# Substitutions in a minibinder against a phage gp6-like head-tail connector protein

The target, a phage gp6-like head-tail connector protein from Bacillaceae: MLEKLKNYLRVTWDDENEDLDQILKRGKDYLNEIAGVELDFEKDSLAIQLLLDFGRYVYNNSFELFEANFESQLLRLSLREGLKEHAENE

The starting binder, 69 residues long: SEEDEEDDEEIDEEAMKEFDAALRKVLSSGEKEPSDEALDELIRLFKKAPAKFLKKAHRMFKERLREAR

Predicted structure:
């Protein structure tokens, strides 16, 4: 995931790898909280895209805009996982 | 206006009626995974309610799902 984020940000240097890993950890915790489940950040394309965009907004000191700009995608994530959980329990 | 309004005061009951009907239709389909079209429609109907409810949207979705059983 770190390499994908670095490519998305056009960061070719390694000096920020630890900081970028912390951003990714924060983003995974955030998105897992919204979804109510541990997401698959290797196979779930919506989760991957949201994590990359989370990372981009945090990296550019713009996180306060992230929730507004990705409102529909965050709603989609939460609703999708809620419906899946309901179907699995019935 | 009055004291601090509650979530219910700012929710359009007719808009949420449409959302609940669409939610029941998706649940009755028996599909394991909802289609992209079904999710888009549910999001569209949810957003017909006042946008300022977005901060609570995750809790509202879970509540509506429990009630739609």
């Amino acid at each position: 995931m770190l390499e994908k984020l670095k490519n998305y940000l056009r960061v070719t240097w390694d000096d920020e790898n630890e900081d970028l890993d912390q951003i990714l950890k924060r983003g995974k915790d955030y998105l897992n909280e919204i979804a109510g489940v541990e997401l698959d950040f290797e196979k779930d394309s919506l989760a991957i895209q949201l994590l990359l965009d989370f990372g981009r907004y945090v990296y550019n000191n713009s996180f306060e805009l992230f929730e507004a700009n990705f409102e529909s995608q965050l709603l989609r994530l939460s609703l999708r996982e809620g419906l899946k959980e309901h179907a699995e329990n019935e | 206006s009055e004291e601090d309004e509650e979530d219910d005061e700012e929710i359009d009951e007719e808009a949420m009626k449409e959302f609940d009907a669409a939610l029941r239709k998706v649940l009755s389909s028996g599909e394991k995974e909802p289609s992209d079209e079904a999710l888009d429609e549910l999001i569209r109907l949810f957003k017909k309610a006042p946008a300022k409810f977005l901060k609570k949207a995750h809790r509202m979705f879970k509540e509506r799902l429990r009630e739609a059983r």

The site on the target is mostly helical. One stretch, from E67 to E88, mixes the hydrophobic L74, L75, L79 and L83 with the small S78 and G82 and the charged or polar E71, R76 and H86. A second stretch runs from Y30 to G36.

Structures and binding outcomes alike come from a computer model of the interface, not from measurement. Each variant is built on the reference, the best design so far, and its substitutions are carried forward only if it becomes the new reference. Substitutions are always in the binder.

## L27W + P34K + F61L

The starting binder cannot be placed reliably on the target, so L27 (helix 1), P34 (a loop) and F61 (helix 3) have no known partners. True or false: this variant would outperform the reference in binding the target. False, it is predicted to underperform. Its placement is just as uncertain, leaving no contacts to explain why.

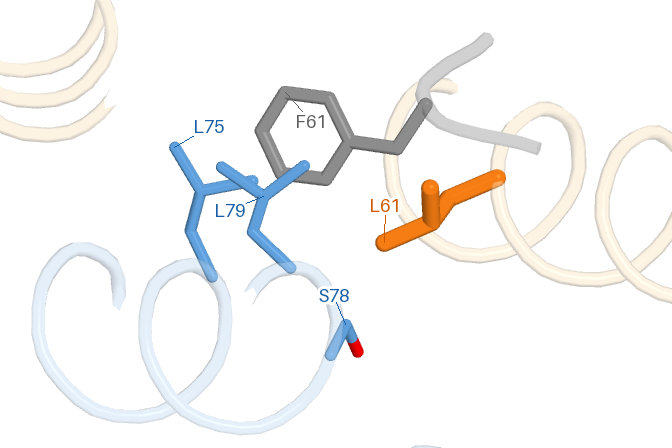
F61L near target L75, S78 and L79, with the old side chain in gray, the new one in orange and target residues in blue. Throughout, dashed lines are the polar contacts of just the one model drawn; the text follows the consensus of the predictions, so the two can differ.

## P34V + D40Y

Neither the binder's loop proline nor D40 in helix 2 has contacts that can be trusted. How is the thermodynamic favourability of binding affected by replacing them? It is predicted to go down. The binder still finds no settled position. Losing proline may loosen the loop, but that is conjecture.

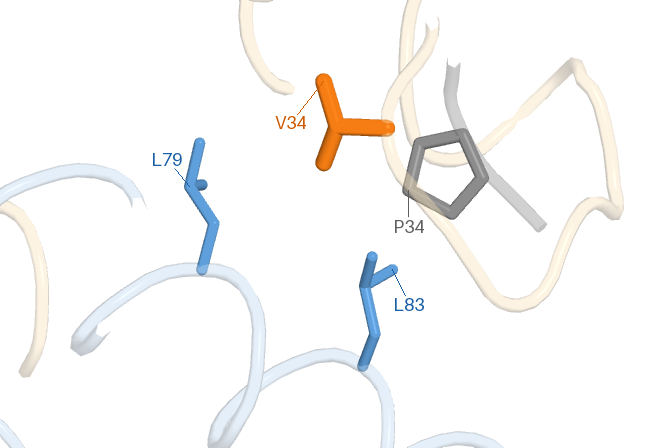
P34V near target L79 and L83, with the old binder laid onto the new pose.

## L27V + L54I

Leucines in helices 1 and 3, both without established contacts, become beta-branched residues. How does this rate as a modification to binding? Beneficial, the model predicts, and the variant becomes the reference.

The binder now has a defined position, with V27 against target H86 and I54 against target L74 and L75. Both positions stay hydrophobic, so shape probably matters, though neither substitution can be credited alone.

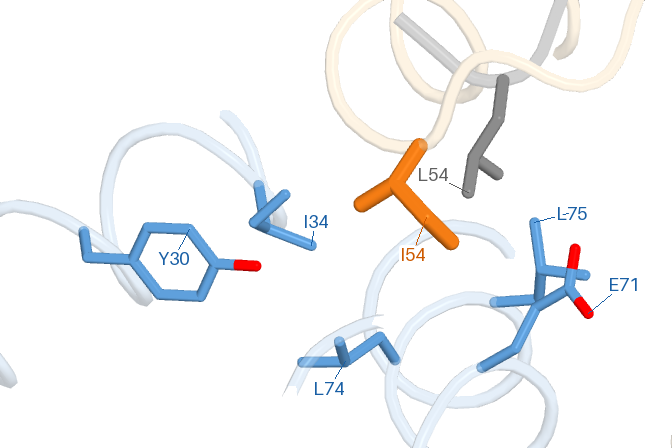
L54I among target Y30, I34, E71, L74 and L75, with the old binder laid onto the new pose.

## K32E + A57K + R69Q

Loop residue K32 rests on target A87, A57 in helix 3 grazes target L75, and the terminal R69 lies against target H86. Would this variant outperform the reference? Yes, it is predicted to, and it takes over as the reference.

K57 forms a salt bridge with target E71 and lies along target L75, while E32 and Q69 make only glancing contacts. Binder K55 also gains packing with target E33, and binder F61 with target G82. Lysine plausibly suits position 57 because its hydrocarbon stem can cover a leucine while its tip reaches an acid, but its effect is not isolated.

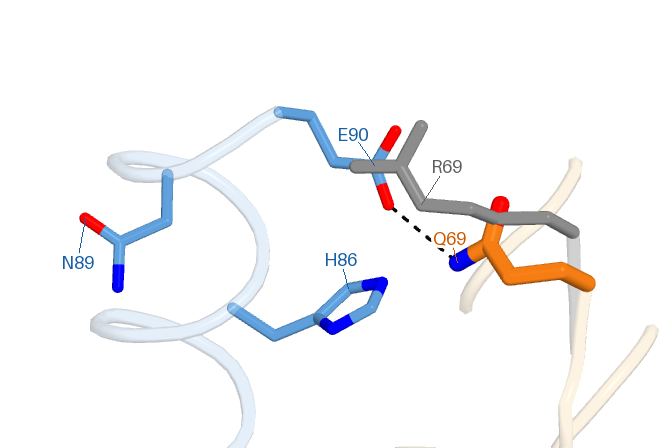
R69Q beside target H86, N89 and E90.

## E9R + H58I

E9 in helix 1 has no lasting contact with the target. H58 in helix 3 leans on target I34 and hydrogen bonds to that residue's backbone and to target S78. What happens to the favourability of binding? The prediction is that it goes up, making this the new reference.

R9 stays clear of the interface, and I58 nestles against target I34 and S78 without the hydrogen bonds. Binder K57 adds packing with target E71, although other contacts go, including binder K62's salt bridge to target E85. Position 58 is the likelier cause: burying a nonpolar side chain avoids the cost of stripping water from histidine.

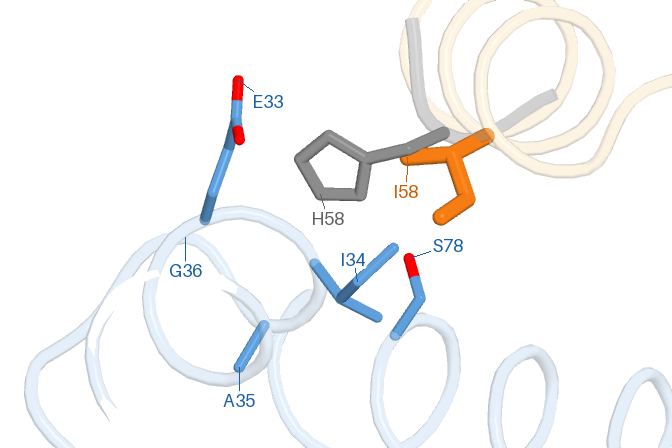
H58I beside target E33 to G36 and S78.

## K57V + F61M + L65D

Along helix 3, K57 pairs with target E71 and covers L75, F61 sits on target L79 and G82, and L65 meets target G82 and H86. How do these substitutions rate? Very harmful to predicted binding.

The binder no longer docks convincingly. Valine cannot form the salt bridge, methionine lacks the flat ring, and aspartate puts charge where leucine was packed. Any of these could contribute.

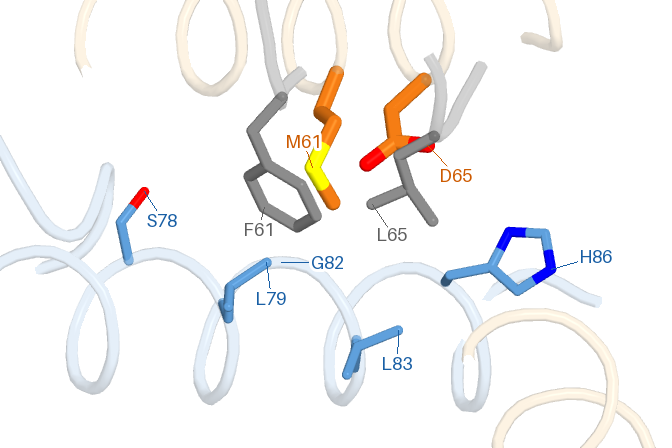
F61M and L65D near target S78, L79, G82, L83 and H86.

## V27E + I58T

V27 touches target H86, and I58 fits against target I34 and S78. True or false: making both polar would improve on the reference. False, the variant is expected to bind far less well.

E27 gains a hydrogen bond to target H86 and T58 keeps the same neighbours, while binder K57 comes off target L75. The new bond probably fails to repay the loss of hydrophobic surface at these positions.

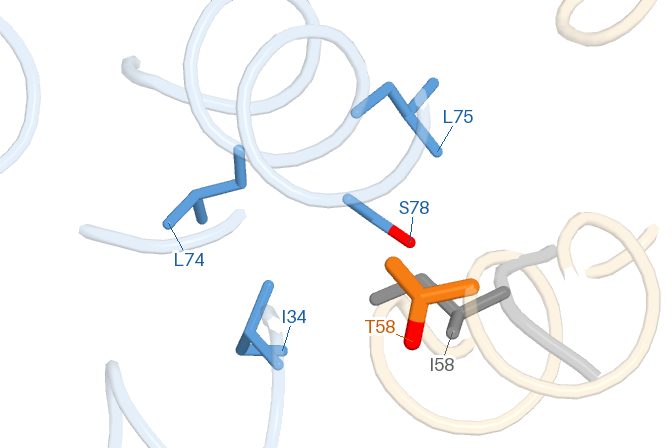
I58T among target I34, L74, L75 and S78.

## D36E + I58R

D36 in helix 2 forms a salt bridge with target R76, and I58 contacts target I34 and S78. Which way does the favourability of binding move? Down, according to the model.

E36 keeps the charge but loses the bridge, suggesting that side-chain length matters. R58 holds on to target I34 but not S78, and binder K57 loses its packing with target E71. A long, charged side chain seems a poor match for the spot isoleucine fills.

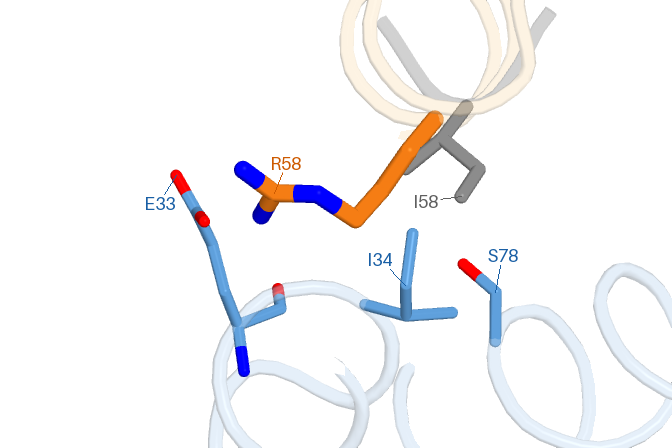
I58R beside target E33, I34 and S78.

## E33D + K57H

The binder's E33, in the loop, only brushes target K84, whereas K57 lies across target E71 and L75 and pairs with the acid. How should this modification be rated? Strongly harmful, by prediction.

D33 remains peripheral. H57 still covers target L75 but offers E71 a hydrogen bond in place of the salt bridge. Histidine is shorter and mostly neutral, so the lost charge pairing is the likelier explanation.

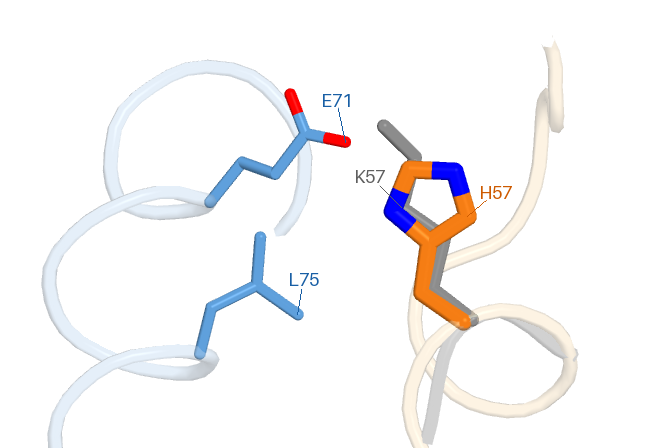
K57H with target E71 and L75.

## V26Y + I43K

V26 in helix 1 rests on target L83, and I43 in helix 2 on target S72 and R76. Would the variant beat the reference at binding? No, it is predicted to fall far short.

No dependable binding position emerges. Tyrosine may be too bulky for valine's space, and lysine would bring a positive charge close to target R76.

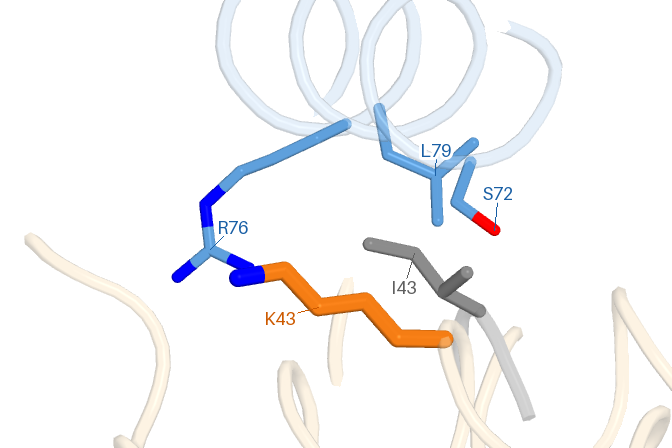
I43K near target S72, R76 and L79, with the variant laid onto the earlier design's pose.

## L42F + F61L

L42 in helix 2 and F61 in helix 3 both press on target L79, and F61 also covers target G82. How does swapping their side chains affect the favourability of binding? It drops sharply in the model.

The binder's placement becomes uncertain even though its composition is unchanged. This suggests that the surface around target L79 needs particular shapes in particular places, beyond hydrophobicity alone.

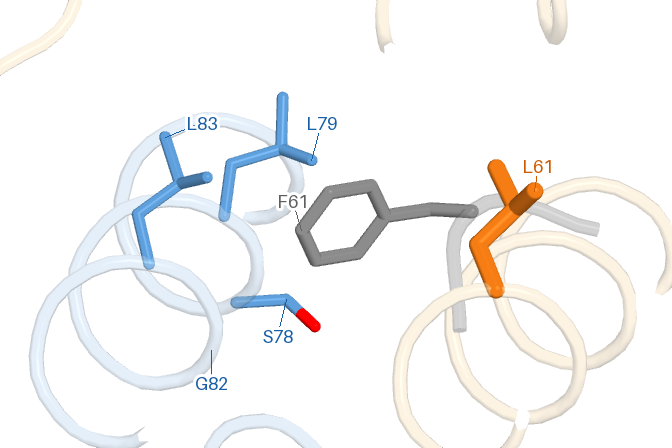
F61L near target S78, L79, G82 and L83.

## P34Y + L65N

P34 lies against target L83, and L65 against target G82 and H86. What rating does this pair earn? Very harmful, the prediction says.

The model cannot settle on a docked arrangement. Tyrosine may disturb the loop's fit, and asparagine replaces a hydrophobic contact with a polar amide. Their effects cannot be separated.

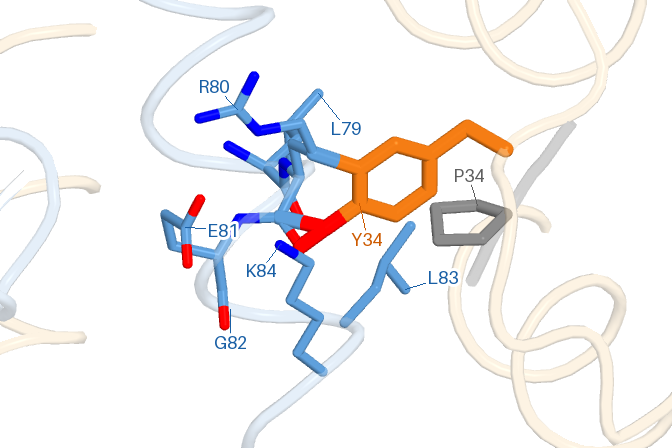
P34Y beside target L79 to K84.

## E31L + I58N

Loop residue E31 skims target A87, while I58 sits against target I34 and S78. True or false: this variant would bind better than the reference. False, it is predicted to bind worse.

L31 remains at the fringe. N58 hydrogen bonds to the backbone of target I34 and to S78, as histidine did, but gives up isoleucine's packing. Together with the histidine, threonine and arginine results, this suggests that nonpolar fit is worth more here than polar bonding.

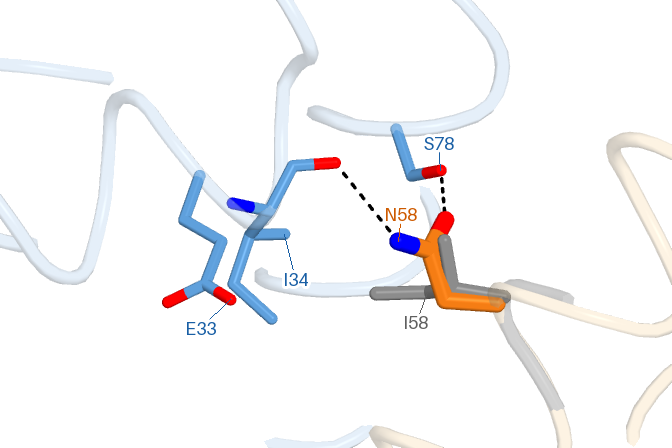
I58N with target E33, I34 and S78.

## L39V + F61Y

L39 in helix 2 is tucked among target R76, L79 and R80, and F61 covers target L79 and G82. How does the favourability of binding respond? It is computed to fall steeply.

V39 scarcely reaches target R76, and Y61 makes no persistent contact. Binder D36 loses its salt bridge and binder K57 its packing, despite gains elsewhere. Valine is probably too short, and tyrosine's hydroxyl may be hard to accommodate against the target helix.

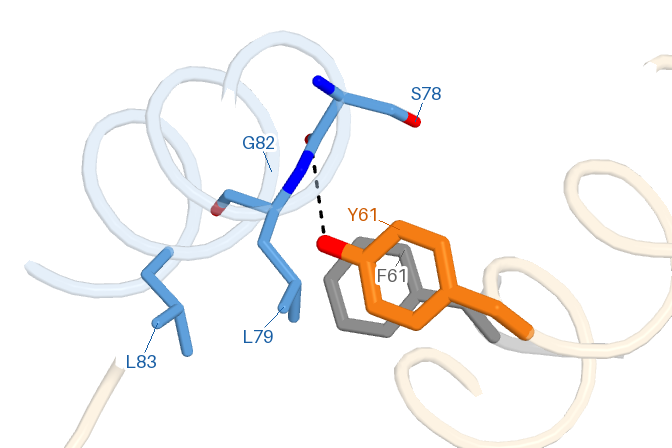
F61Y near target S78, L79, G82 and L83.

## E32R + K57R

E32 lightly touches target K84 and A87, and K57 bridges to target E71 while covering L75. How does arginine at both positions rate? Most likely harmful, going by the prediction.

Both arginines keep their predecessors' contacts, though binder K55 loses a salt bridge to target E33. That loss, or repulsion between R32 and target K84, might matter, but the contacts give no clear explanation.

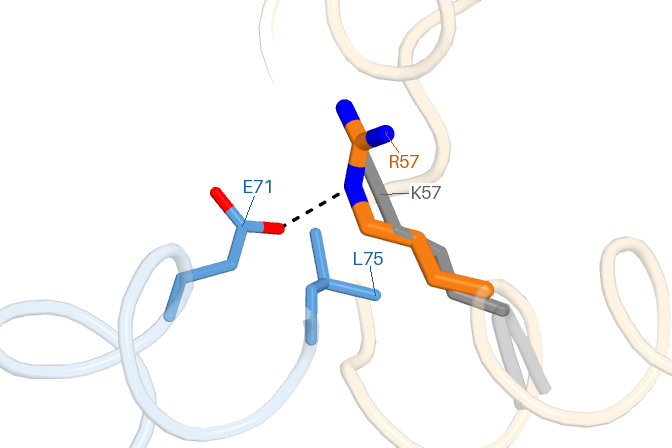
K57R with target E71 and L75.

## D8E + F46L + K62R

D8 in helix 1 has no regular partner, F46 in helix 2 just reaches target L75, and K62 in helix 3 grazes target G36 and S78. Would this variant outperform the reference? Yes, by a wide predicted margin, and it becomes the reference.

L46 settles onto target L75, and R62 hydrogen bonds to the backbone of target E33 and I34. E8 stays out of contact. Binder E32, I43 and K47 also gain packing with target A87, L75 and E71, respectively. The smaller leucine may let helix 2 sit closer, while arginine's guanidinium group suits backbone carbonyls. Either or both could drive the gain.

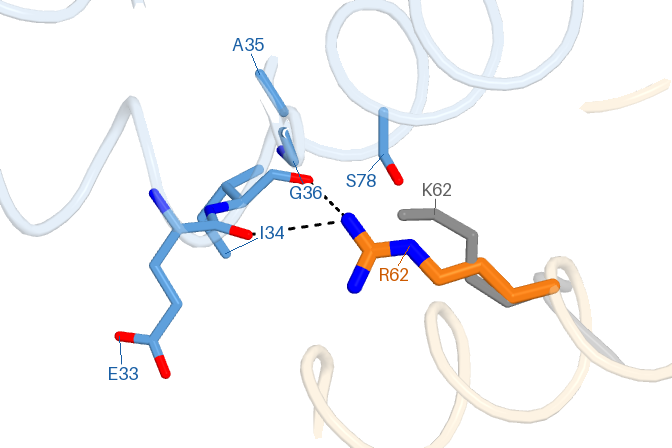
K62R beside target E33 to G36 and S78.

## E32D + Q69Y

E32 now rests on target A87, close to the like charge of target E88, and Q69 has no stable contact. What do these substitutions do to the favourability of binding? They are predicted to lower it.

The shorter D32 only brushes target K84 and A87, while Y69 lies against target H86. A new contact at the chain's end may be worth less than the packing lost in the loop.

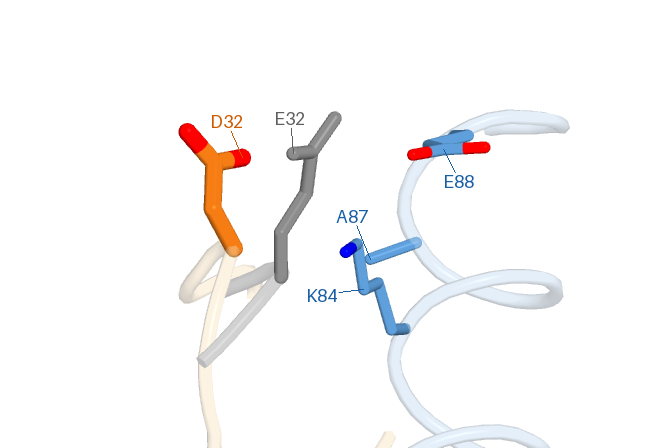
E32D near target K84, A87 and E88.

## L39F + L65E

L39 fits among target R76, L79 and R80, and L65 meets target G82 and H86. How does replacing both leucines rate? Severely harmful to modelled binding.

The binder loses its defined position. Phenylalanine may crowd a space sized for leucine, and glutamate adds charge to a packed surface. Every polar replacement of L65 coincides with such a loss, though always alongside other substitutions.

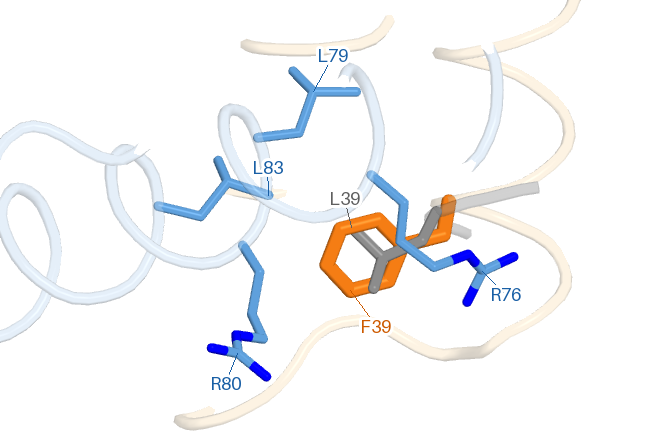
L39F near target R76, L79, R80 and L83.

## What this target wants from a binder

The best design overall: SEEDEEDEREIDEEAMKEFDAALRKVVSSGEEEPSDEALDELIRLLKKAPAKFIKKKIRMFRERLREAQ

It carries L27V + K32E + R69Q + L54I + A57K + E9R + H58I + D8E + F46L + K62R. Its interface is modelled with confidence, and it is predicted to bind far better than the starting design.

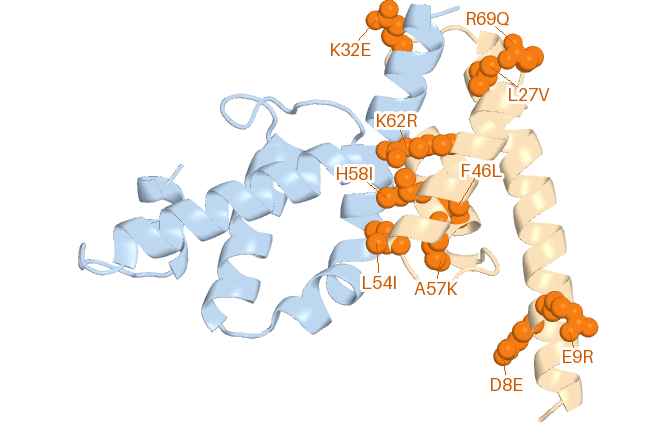
The final complex, with the target in pale blue, the binder in pale orange and side chains that differ from the start as orange spheres.

The predictions favour a closely fitted hydrophobic face along the target's leucines. Binder I43, L46 and I54 meet target L75; binder F19, L39, L42 and F61 surround target L79; and binder V26 and P34 cover target L83. Beside this strip, they favour isoleucine at 58 against target I34 and S78, and nonpolar V27 and L65 against target H86.

Around that face, they favour polar side chains of the right reach: lysine at 57 for target E71, aspartates at 36 and 40 for target R76, and arginine at 62 for the backbone of target E33 and I34.

Designs are predicted to fare worse with polar residues at 27, 43, 58 or 65, with aromatic bulk at 26, 34, 39 or 42, with a shorter side chain at 39, or with leucine, methionine or tyrosine in place of F61. Because the substitutions always come in groups, each of these preferences is an inference, best supported where several variants agree.